A nanobody against an HPt domain: questions and answers on its interface

Q: What surface does the binder cover?

A: The target is an HPt domain-containing protein from Orrella marina, and the surface in question is built from helices. Greasy side chains form a patch, with acidic, amide and lysine side chains around it. HPt domains are known for relaying phosphate groups in bacterial signalling. The binder is a nanobody, a single antibody domain that reaches its target mainly through three loops, CDR1, CDR2 and CDR3. Both structures and outcomes here are computed: every effect on binding comes from a structure prediction model, and none has been tested in a laboratory.

Target sequence: MAIPAGSNMTQGIIDRSALLHTAGEDHELGIELLEIFVRTFAQDIETLATAIQADDIQGARHILHRLKGSLQILGVHHVAVRIDRISESLYAPIAVEQARSLKDLFEYFQAIMDDATSILDAGTL

Starting nanobody sequence: QVQLVESGGGLVQPGRSLRLSCAASGYNIRFSAMAWYRQAPGKQRELVASISFTGSTNYADSVKGRFTISRDNGKNTVYLQMNSLKPEDTAVYYCNVNGWLYWGQGTQVTVSS

Computed backbone of the complex, before any changes:
């Protein structure tokens, strides 16, 4: 692995200060909120993927708005902007017409989940 | 790059069993739904089984009670145990992430006398 020690592309995605602010500066609560985020976000990603496969435009928009809200709480604003652009341009067949943008978005989601998991594994904010 | 590699297919007699494996690389399956689809000659690709990130499963009616999907997140691998195989199970079986996102190359299963 050529990646320098202590460097990880996923570590800086989540704004730890924003999460801690949401938790009222309570570090244990911050970790608990992040655990809830990981589970809820993963479920929303699955629901989004299902809506995309079914060409359910309104369902996909609904889940995208939920994902955006979750990301804004974590200070992940760059991905939230991408969500807005994708949501506004959805049309069937979704998986075909927006394939590249959606694959990029899901890869961002995976990177965010990896960052969250790394924080949880460390047990500290 | 993300790769899904299926294995375990082959030619078997009716009533026998096979176990398919799908090893993922370049992608951590821990927080993703995983699925097996199949496509018989001249037919549309169809969902066979799916497993959510929490372990909840869903099966096509034609395979319920005979097939079992499972996952081993530590090995980054998903499995399909296929028991009591029938000629109508003959197809190329594909592994999939989240219903559309990534697909494997497929593994042939042939059930014939």
């Amino acid at each position: 692995m050529a990646i320098p020690a202590g460097s990880n592309m996923t570590q800086g995605i989540i704004d730890r200060s924003a999460l801690l602010h949401t938790a009222g500066e309570d570090h244990e609560l911050g970790i608990e909120l992040l655990e809830i985020f990981v589970r809820t976000f993963a479920q929303d990603i699955e629901t989004l993927a299902t809506a995309i496969q079914a060409d359910d435009i309104q369902g996909a928009r609904h889940i995208l708005h939920r994902l955006k809200g979750s990301l804004q709480i974590l200070g992940v604003h760059h991905v939230a902007v991408r969500i807005d652009r994708i949501s506004e341009s959805l049309y069937a067949p979704i998986a075909v017409e927006q394939a590249r943008s959606l694959k990029d978005l899901f890869e961002y989601f995976q990177a965010i989940m990896d960052d969250a998991t790394s924080i949880l594994d460390a047990g500290t904010l | 790059q993300v790769q899904l590699v299926e294995s375990g297919g082959g030619l078997v007699q009716p009533g026998r069993s096979l176990r398919l494996s799908c090893a993922a690389s370049g992608y951590n399956i821990r927080f993703s739904a995983m699925a097996w689809y199949r496509q018989a000659p001249g037919k549309q690709r169809e969902l066979v089984a799916s497993i959510s990130f929490t372990g909840s499963t869903n099966y096509a009616d034609s395979v319920k009670g005979r097939f079992t999907i499972s996952r081993d997140n530590g090995k980054n691998t998903v499995y399909l145990q296929m028991n009591s195989l029938k000629p109508e199970d003959t197809a190329v079986y594909y592994c999939n992430v989240n219903g559309w996102l990534y697909w494997g190359q497929g593994t042939q299963v042939t059930v014939s006398s």

Residues are counted straight along each chain, not by an antibody numbering scheme.

Q: How does the starting nanobody sit on that surface?

A: In the model, CDR3 supplies the centre. The binder's W100 lies against the target's A49, I52, Q53, A95, L102 and F106, and its side chain hydrogen-bonds to the backbone of A49. Beside it, L101 covers K103 and F106, Y102 hydrogen-bonds to E107, and the backbone of G99 bonds to Q53. From CDR1, F31 meets V38, A42 and M113, while Y27 touches Q110. From CDR2, F53 rests on R39, A42, Q43 and E46. Each candidate below changes the working design, meaning the best one so far.

1. Q: S32 sits in CDR1, lightly touching the target's E46 and Q110. What does the mutation S to E at position 32 do?

A: This candidate is less likely to bind, by the model, so the starting nanobody remains the working design. The small, neutral serine makes little contact, and the model finds no dependable position for the glutamate that replaces it. A likely reason is charge: the new acidic group arrives close to E46, which is acidic too.

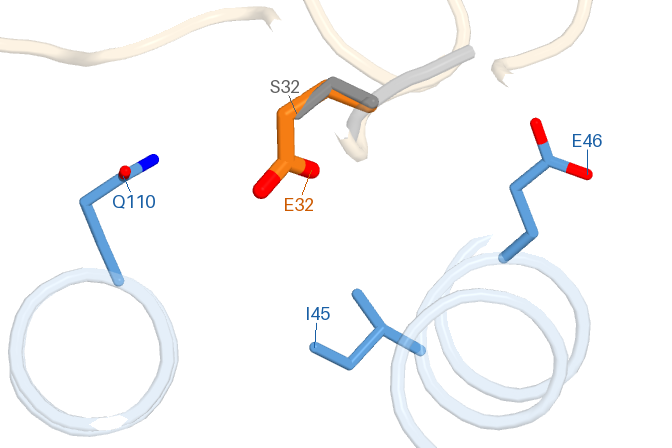
S to E at position 32, with the old side chain in gray, the new one in orange and target residues I45, E46 and Q110 in blue. The close-ups each come from a single predicted structure, whose polar contacts are dashed; only those that persist from model to model count as bonds in the text.

2. Q: F53, in CDR2, lies over the target's R39, A42, Q43 and E46. What follows from F to H at position 53?

A: The mutation is predicted to boost binding, and the candidate becomes the working design. H53 gives up the contact with R39 but still covers A42, Q43 and E46. The backbone hydrogen bond to E46 stays, and the histidine side chain adds one of its own to the same residue. Elsewhere, F31 loses its contact with A42. The gain probably reflects a ring that is polar enough to suit an acidic neighbour.

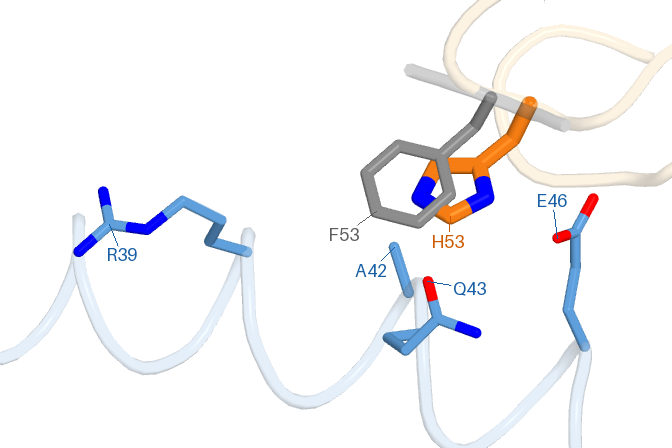
F to H at position 53, shown with target residues R39, A42, Q43 and E46.

3. Q: G99 has no side chain, and its backbone hydrogen-bonds to the target's Q53 from CDR3. What happens with G to L at position 99?

A: The predicted effect is strongly negative, and the working design keeps G99. The model cannot place the leucine with confidence, and the bond to Q53 is no longer seen. One possible reason is that a purely greasy side chain finds little to match it beside the polar Q53.

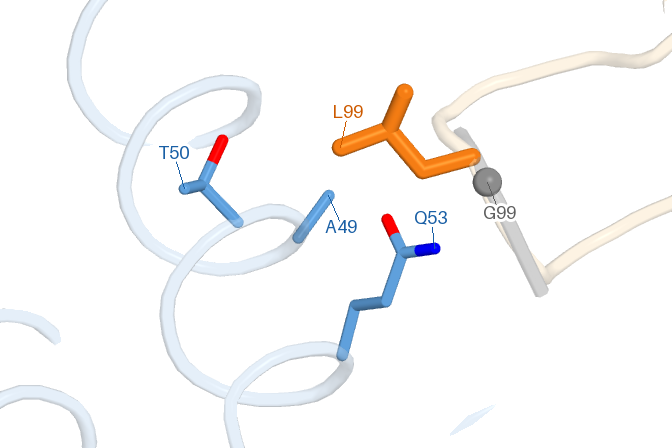
G to L at position 99, shown with target residues A49, T50 and Q53.

4. Q: S52, in CDR2, only grazes the target's E46. What is the effect of S to R at position 52?

A: By the model, this candidate is far less likely to bind, and S52 stays in the working design. Opposite charges might have been expected to draw arginine towards E46, yet no reliable placement emerges for the new side chain. The contacts do not explain why the loss is so large. They show only that a nearby acid is no guarantee of a salt bridge.

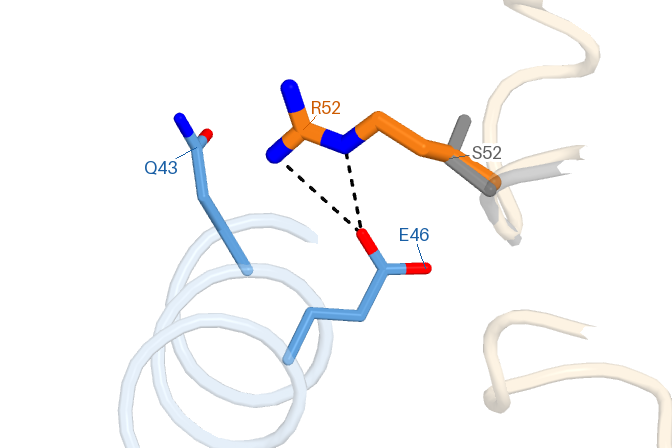
S to R at position 52, shown with target residues Q43 and E46.

5. Q: In the working design, F31 of CDR1 rests on the target's V38 and M113. What does F to L at position 31 change?

A: It is predicted to diminish binding, so F31 is retained. L31 still reaches M113 and now touches Q110, but it leaves V38. Nearby, the binder's R30 picks up a hydrogen bond to T117, which does not rescue the candidate. Leucine is greasy like phenylalanine but smaller and without a ring, so it probably fills this spot less well.

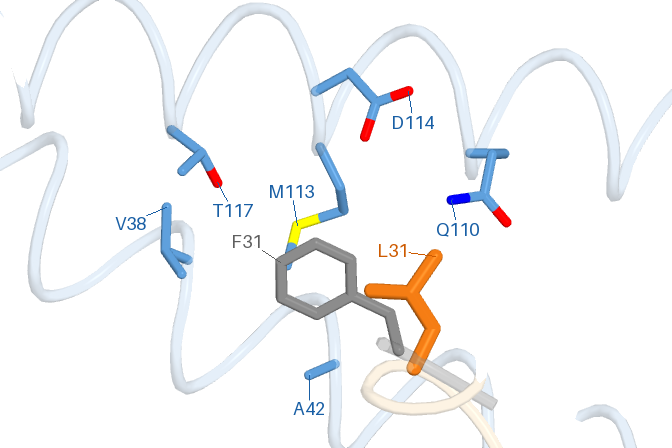
F to L at position 31, shown with target residues V38, A42, Q110, M113, D114 and T117.

6. Q: R30, also in CDR1, has a slight contact with the target's T117. How does R to K at position 30 fare?

A: The model sees practically no change in binding, and the working design continues with R30. The lysine has no lasting contact with the target, but the arginine had little to lose. Both side chains carry a positive charge, and position 30 seems to sit at the margin of the interface, where such a swap matters little.

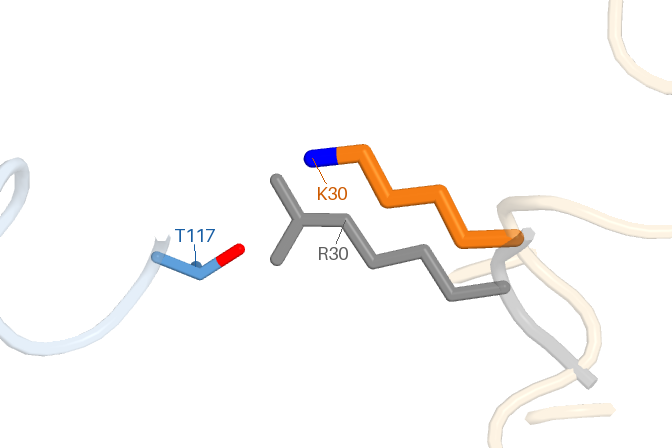
R to K at position 30, shown with target residue T117.

7. Q: W100 is the large aromatic residue at the centre of CDR3. What comes of W to I at position 100?

A: The candidate is less likely to bind, by the model, and W100 is kept. Isoleucine holds on to I52 and F106 but loses A49, Q53, A95 and L102, along with the side chain's hydrogen bond to the backbone of A49. New contacts from F31 to A42 and from Y102 to E107 do not make up for this. The probable reason is size: isoleucine is greasy, but too small to cover what tryptophan covers.

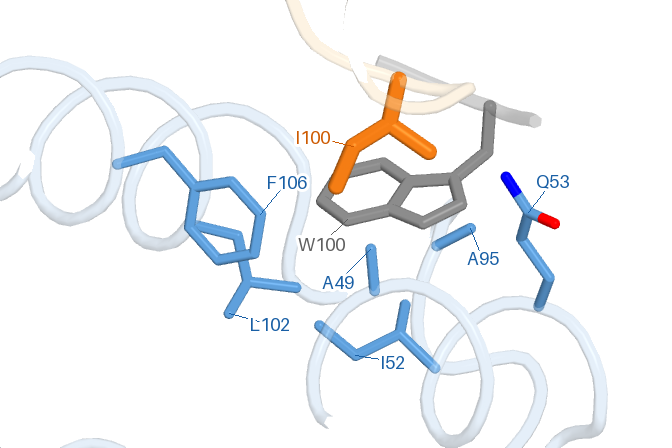
W to I at position 100, shown with target residues A49, I52, Q53, A95, L102 and F106.

8. Q: Valine is smaller again. What does W to V at position 100 do?

A: Binding is predicted to weaken here as well, and the working design does not change. V100 touches only I52 and Q53 on the target, and the hydrogen bond to the backbone of A49 is gone. F31 again gains A42. As with isoleucine, the shortfall in size is the likeliest explanation.

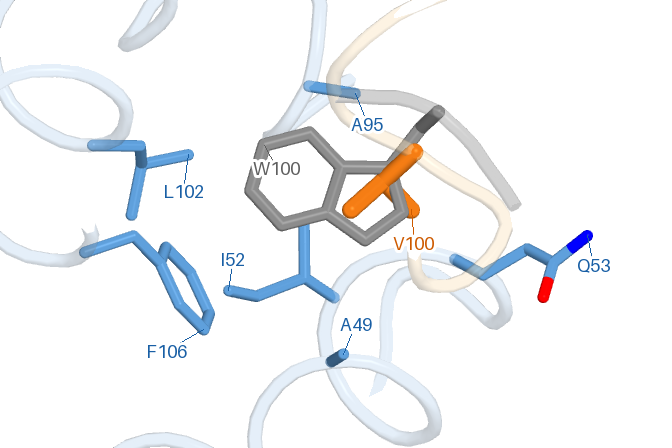
W to V at position 100, shown with target residues A49, I52, Q53, A95, L102 and F106.

9. Q: Next to the tryptophan, L101 covers the target's K103 and F106. What is the result of L to Y at position 101?

A: The predicted effect is negative and large, so L101 stays. The model gives no trustworthy position for the tyrosine, and the leucine's contacts with K103 and F106 are not replaced by any it is sure of. Tyrosine is bulkier and carries a polar hydroxyl, and a space that suits leucine may not accept it.

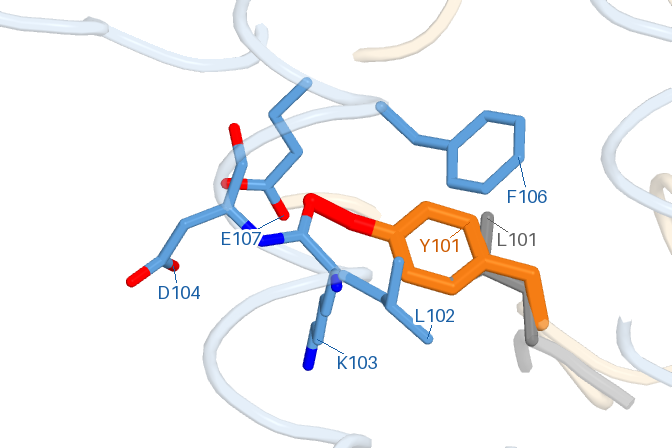
L to Y at position 101, shown with target residues L102, K103, D104, F106 and E107.

10. Q: What if the same residue becomes small and polar, with L to S at position 101?

A: This too is far less likely to bind, by the model, and the working design still carries L101. The serine's backbone hydrogen-bonds to K103, but the side chain no longer covers K103 or F106. The disturbance spreads: W100 gains K103 while losing Q53 and its bond to the backbone of A49, and the framework residue Y37 loses its hydrogen bond to Q53. Serine probably offers too little greasy surface here.

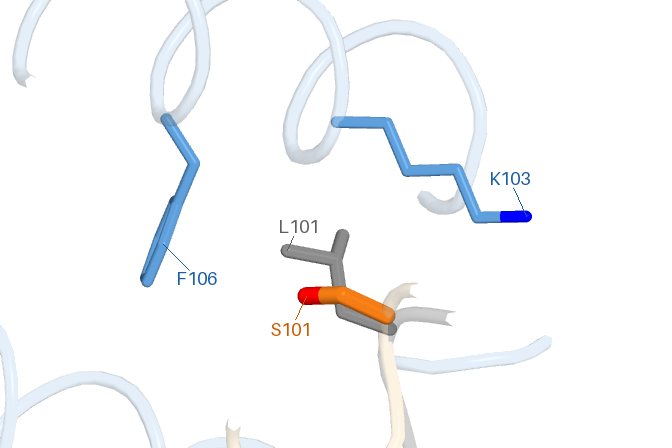
L to S at position 101, shown with target residues K103 and F106.

11. Q: Back at G99, how does a small polar side chain behave, with G to S at position 99?

A: It is predicted to diminish binding, and glycine remains. S99 lies against Q53, but the backbone hydrogen bond to that residue disappears, as does the one from Y37. F31 gains A42. Losing two hydrogen bonds to Q53 may outweigh the small contact that serine brings.

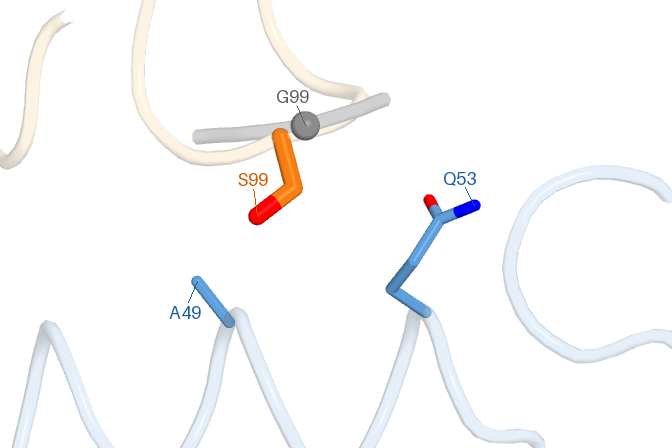
G to S at position 99, shown with target residues A49 and Q53.

12. Q: H53 now covers A42, Q43 and E46 and bonds to E46 through both backbone and side chain. What does H to N at position 53 do?

A: The candidate is less likely to bind, by the model, so H53 is carried on. Asparagine keeps both hydrogen bonds to E46 and adds one to the backbone of A42, yet it no longer lies against A42 or Q43. Hydrogen bonds alone therefore do not seem to be enough. The ring that both phenylalanine and histidine have, and asparagine lacks, probably contributes through its surface.

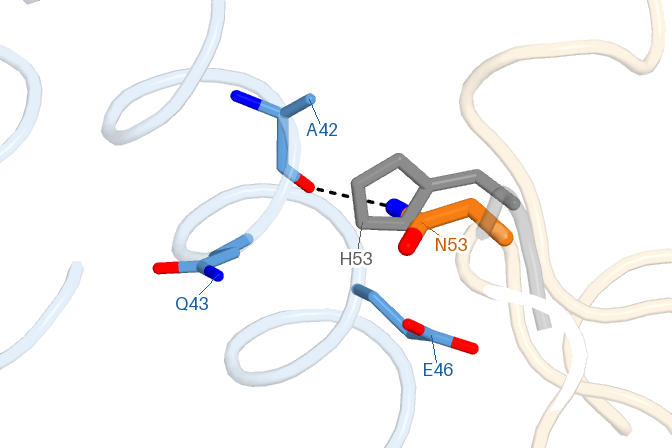
H to N at position 53, shown with target residues A42, Q43 and E46.

13. Q: What does a large, polar aromatic side chain do in place of glycine, with G to Y at position 99?

A: The predicted effect is positive, and this candidate becomes the working design. Y99 lies against Q53, although the backbone bond to that residue is lost. F31 gains A42, and W100 no longer rests on A49 while keeping its hydrogen bond there. Serine also touched Q53 and brought F31 to A42, so neither contact accounts for the gain. The broad aromatic ring is the more plausible reason.

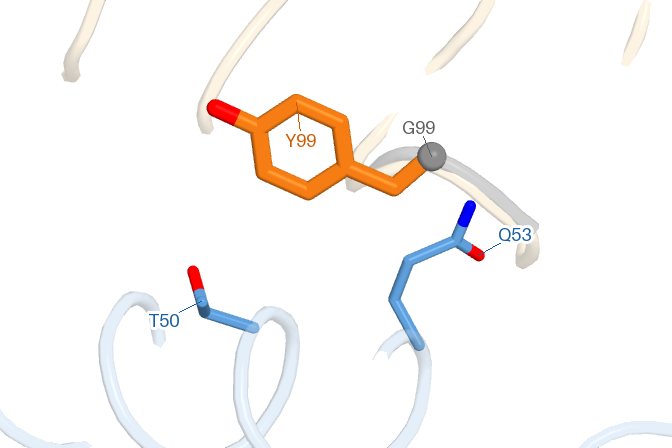
G to Y at position 99, shown with target residues T50 and Q53.

14. Q: Y27, at the start of CDR1, now has only a light contact with the target's Q110. What happens with Y to Q at position 27?

A: Binding is predicted to fall, and Y27 is kept. On paper the contacts improve, since Q27 lies more firmly against Q110 and Y99 gains A49. The contacts do not explain the result, though the loss of an aromatic ring may play a part.

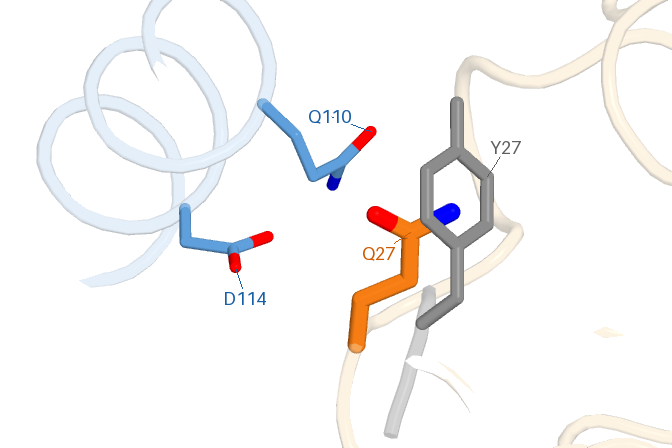
Y to Q at position 27, shown with target residues Q110 and D114.

15. Q: Y99 rests on the target's Q53. What does Y to N at position 99 change?

A: This candidate is much less likely to bind, by the model, and the tyrosine stays. N99 still touches Q53 and even gains a hydrogen bond to T50, so the listed contacts do not show where the loss arises. What has gone is the large aromatic ring, and its surface is probably worth more than the new bond.

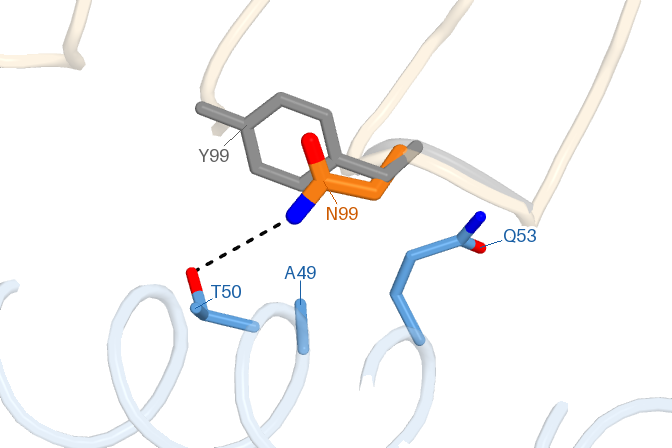
Y to N at position 99, shown with target residues A49, T50 and Q53.

16. Q: Can another aromatic residue stand in for the central tryptophan, with W to Y at position 100?

A: The model predicts a large drop in binding, and W100 is retained. Y100 touches A49, I52 and A95 but misses Q53, L102 and F106, and the hydrogen bond to the backbone of A49 is lost. Tyrosine is aromatic but smaller than tryptophan, which suggests that a ring alone does not meet the need here.

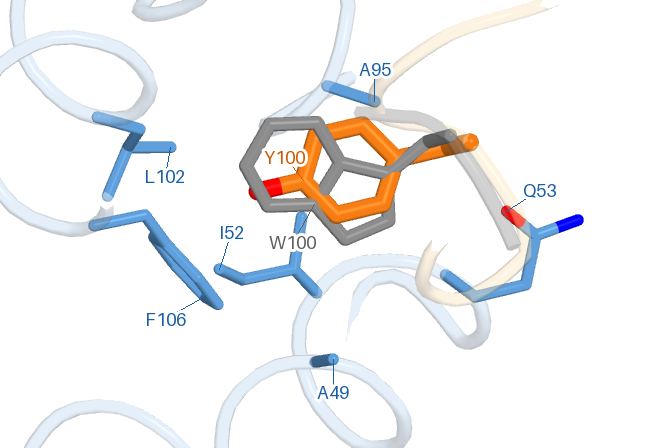
W to Y at position 100, shown with target residues A49, I52, Q53, A95, L102 and F106.

17. Q: And a long, charged side chain in the same place, with W to R at position 100?

A: The predicted effect is again strongly negative, leaving the working design as it is. The model has no confident placement for the arginine, so none of the tryptophan's contacts is dependably replaced. A positive charge is probably a poor match for a spot lined by I52, A95, L102 and F106.

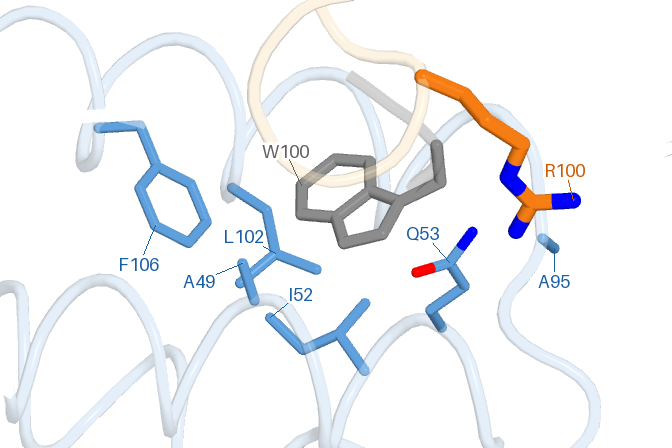
W to R at position 100, shown with target residues A49, I52, Q53, A95, L102 and F106.

18. Q: N28, in CDR1, lightly touches the target's Q110 and D114. What does N to T at position 28 do?

A: Predicted binding stays about level, and N28 is kept. The threonine has the same light contacts with Q110 and D114. Both side chains are small, polar and uncharged, which fits the lack of any clear effect.

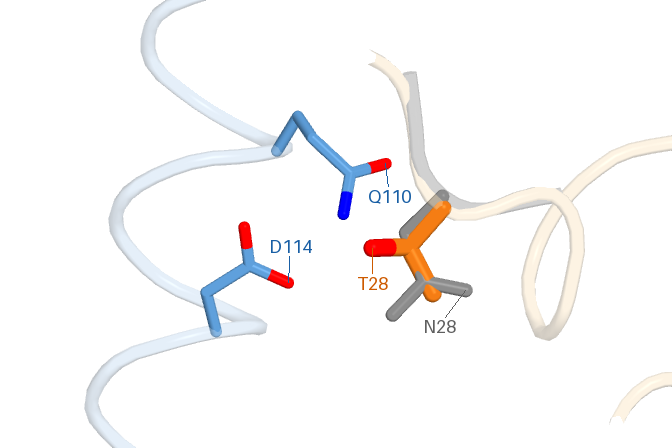
N to T at position 28, shown with target residues Q110 and D114.

19. Q: What does a larger aromatic side chain do at the start of CDR1, with Y to W at position 27?

A: It is predicted to boost binding, and the candidate becomes the working design. W27 lies against F106, E107 and Q110, where the tyrosine had barely reached Q110. The backbone of N28 gains a hydrogen bond to Q110, while H53 loses its packing against E46 but keeps both hydrogen bonds to it. The larger aromatic surface is the likely source of the gain.

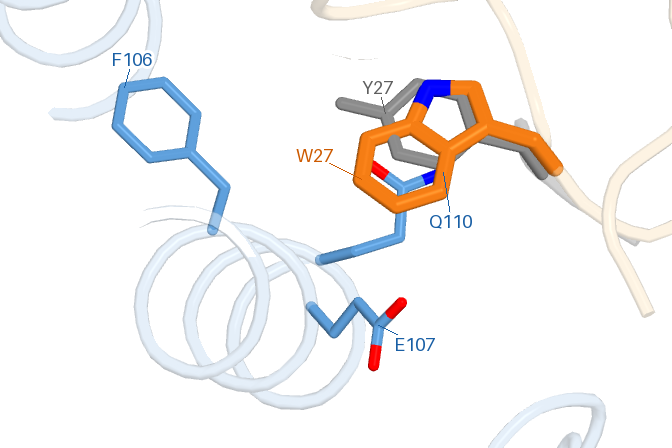
Y to W at position 27, shown with target residues F106, E107 and Q110.

Q: Which design stands at the end?

A: The best is the nanobody with H53, Y99 and W27 together. By the model it is far more likely to bind than the starting one, and its interface is predicted with confidence. Whether it binds in reality is unknown.

Final nanobody sequence: QVQLVESGGGLVQPGRSLRLSCAASGWNIRFSAMAWYRQAPGKQRELVASISHTGSTNYADSVKGRFTISRDNGKNTVYLQMNSLKPEDTAVYYCNVNYWLYWGQGTQVTVSS

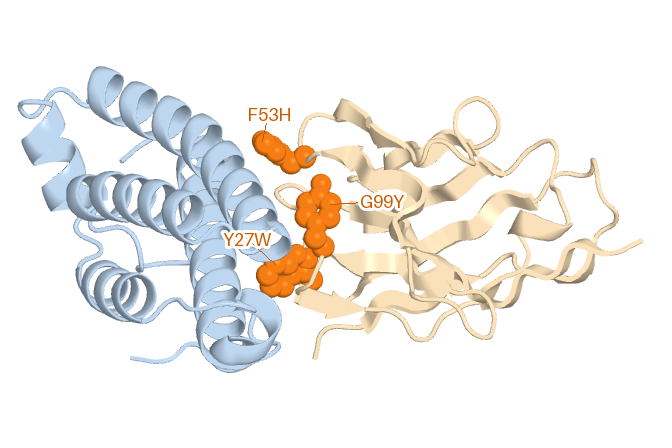
The whole final complex, with the target in pale blue, the binder in pale orange and the side chains that differ from the start as orange spheres.

Q: What does this target want from a binder?

A: The predictions favor a large aromatic anchor at the centre. At position 100, tryptophan covers the greasy patch around I52, A95, L102 and F106 and bonds to the backbone of A49; isoleucine, valine, tyrosine and arginine all do worse. Leucine is favored beside it at 101, against K103 and F106, over both tyrosine and serine. Phenylalanine at 31 is preferred to leucine near V38 and M113.

Around that core, polar rings do well. Histidine at 53 pairs a ring with a hydrogen bond to E46, and outdoes both phenylalanine and asparagine. Tyrosine at 99, near Q53, is favored over glycine and asparagine, while leucine and serine fall short of glycine. At 27, tryptophan is favored over tyrosine, and glutamine trails it. Why rings help at 99 and 27 is less certain, because the contacts do not fully account for those results.

The predictions advise against shrinking the central residues, against placing an acid at 32 near E46, and against assuming that arginine at 52 will pair with that same residue. Positions 28 and 30 tolerate the one similar swap tried at each. An added hydrogen bond is not a reliable guide by itself: asparagine gains one at both 53 and 99, and is predicted to bind less well each time.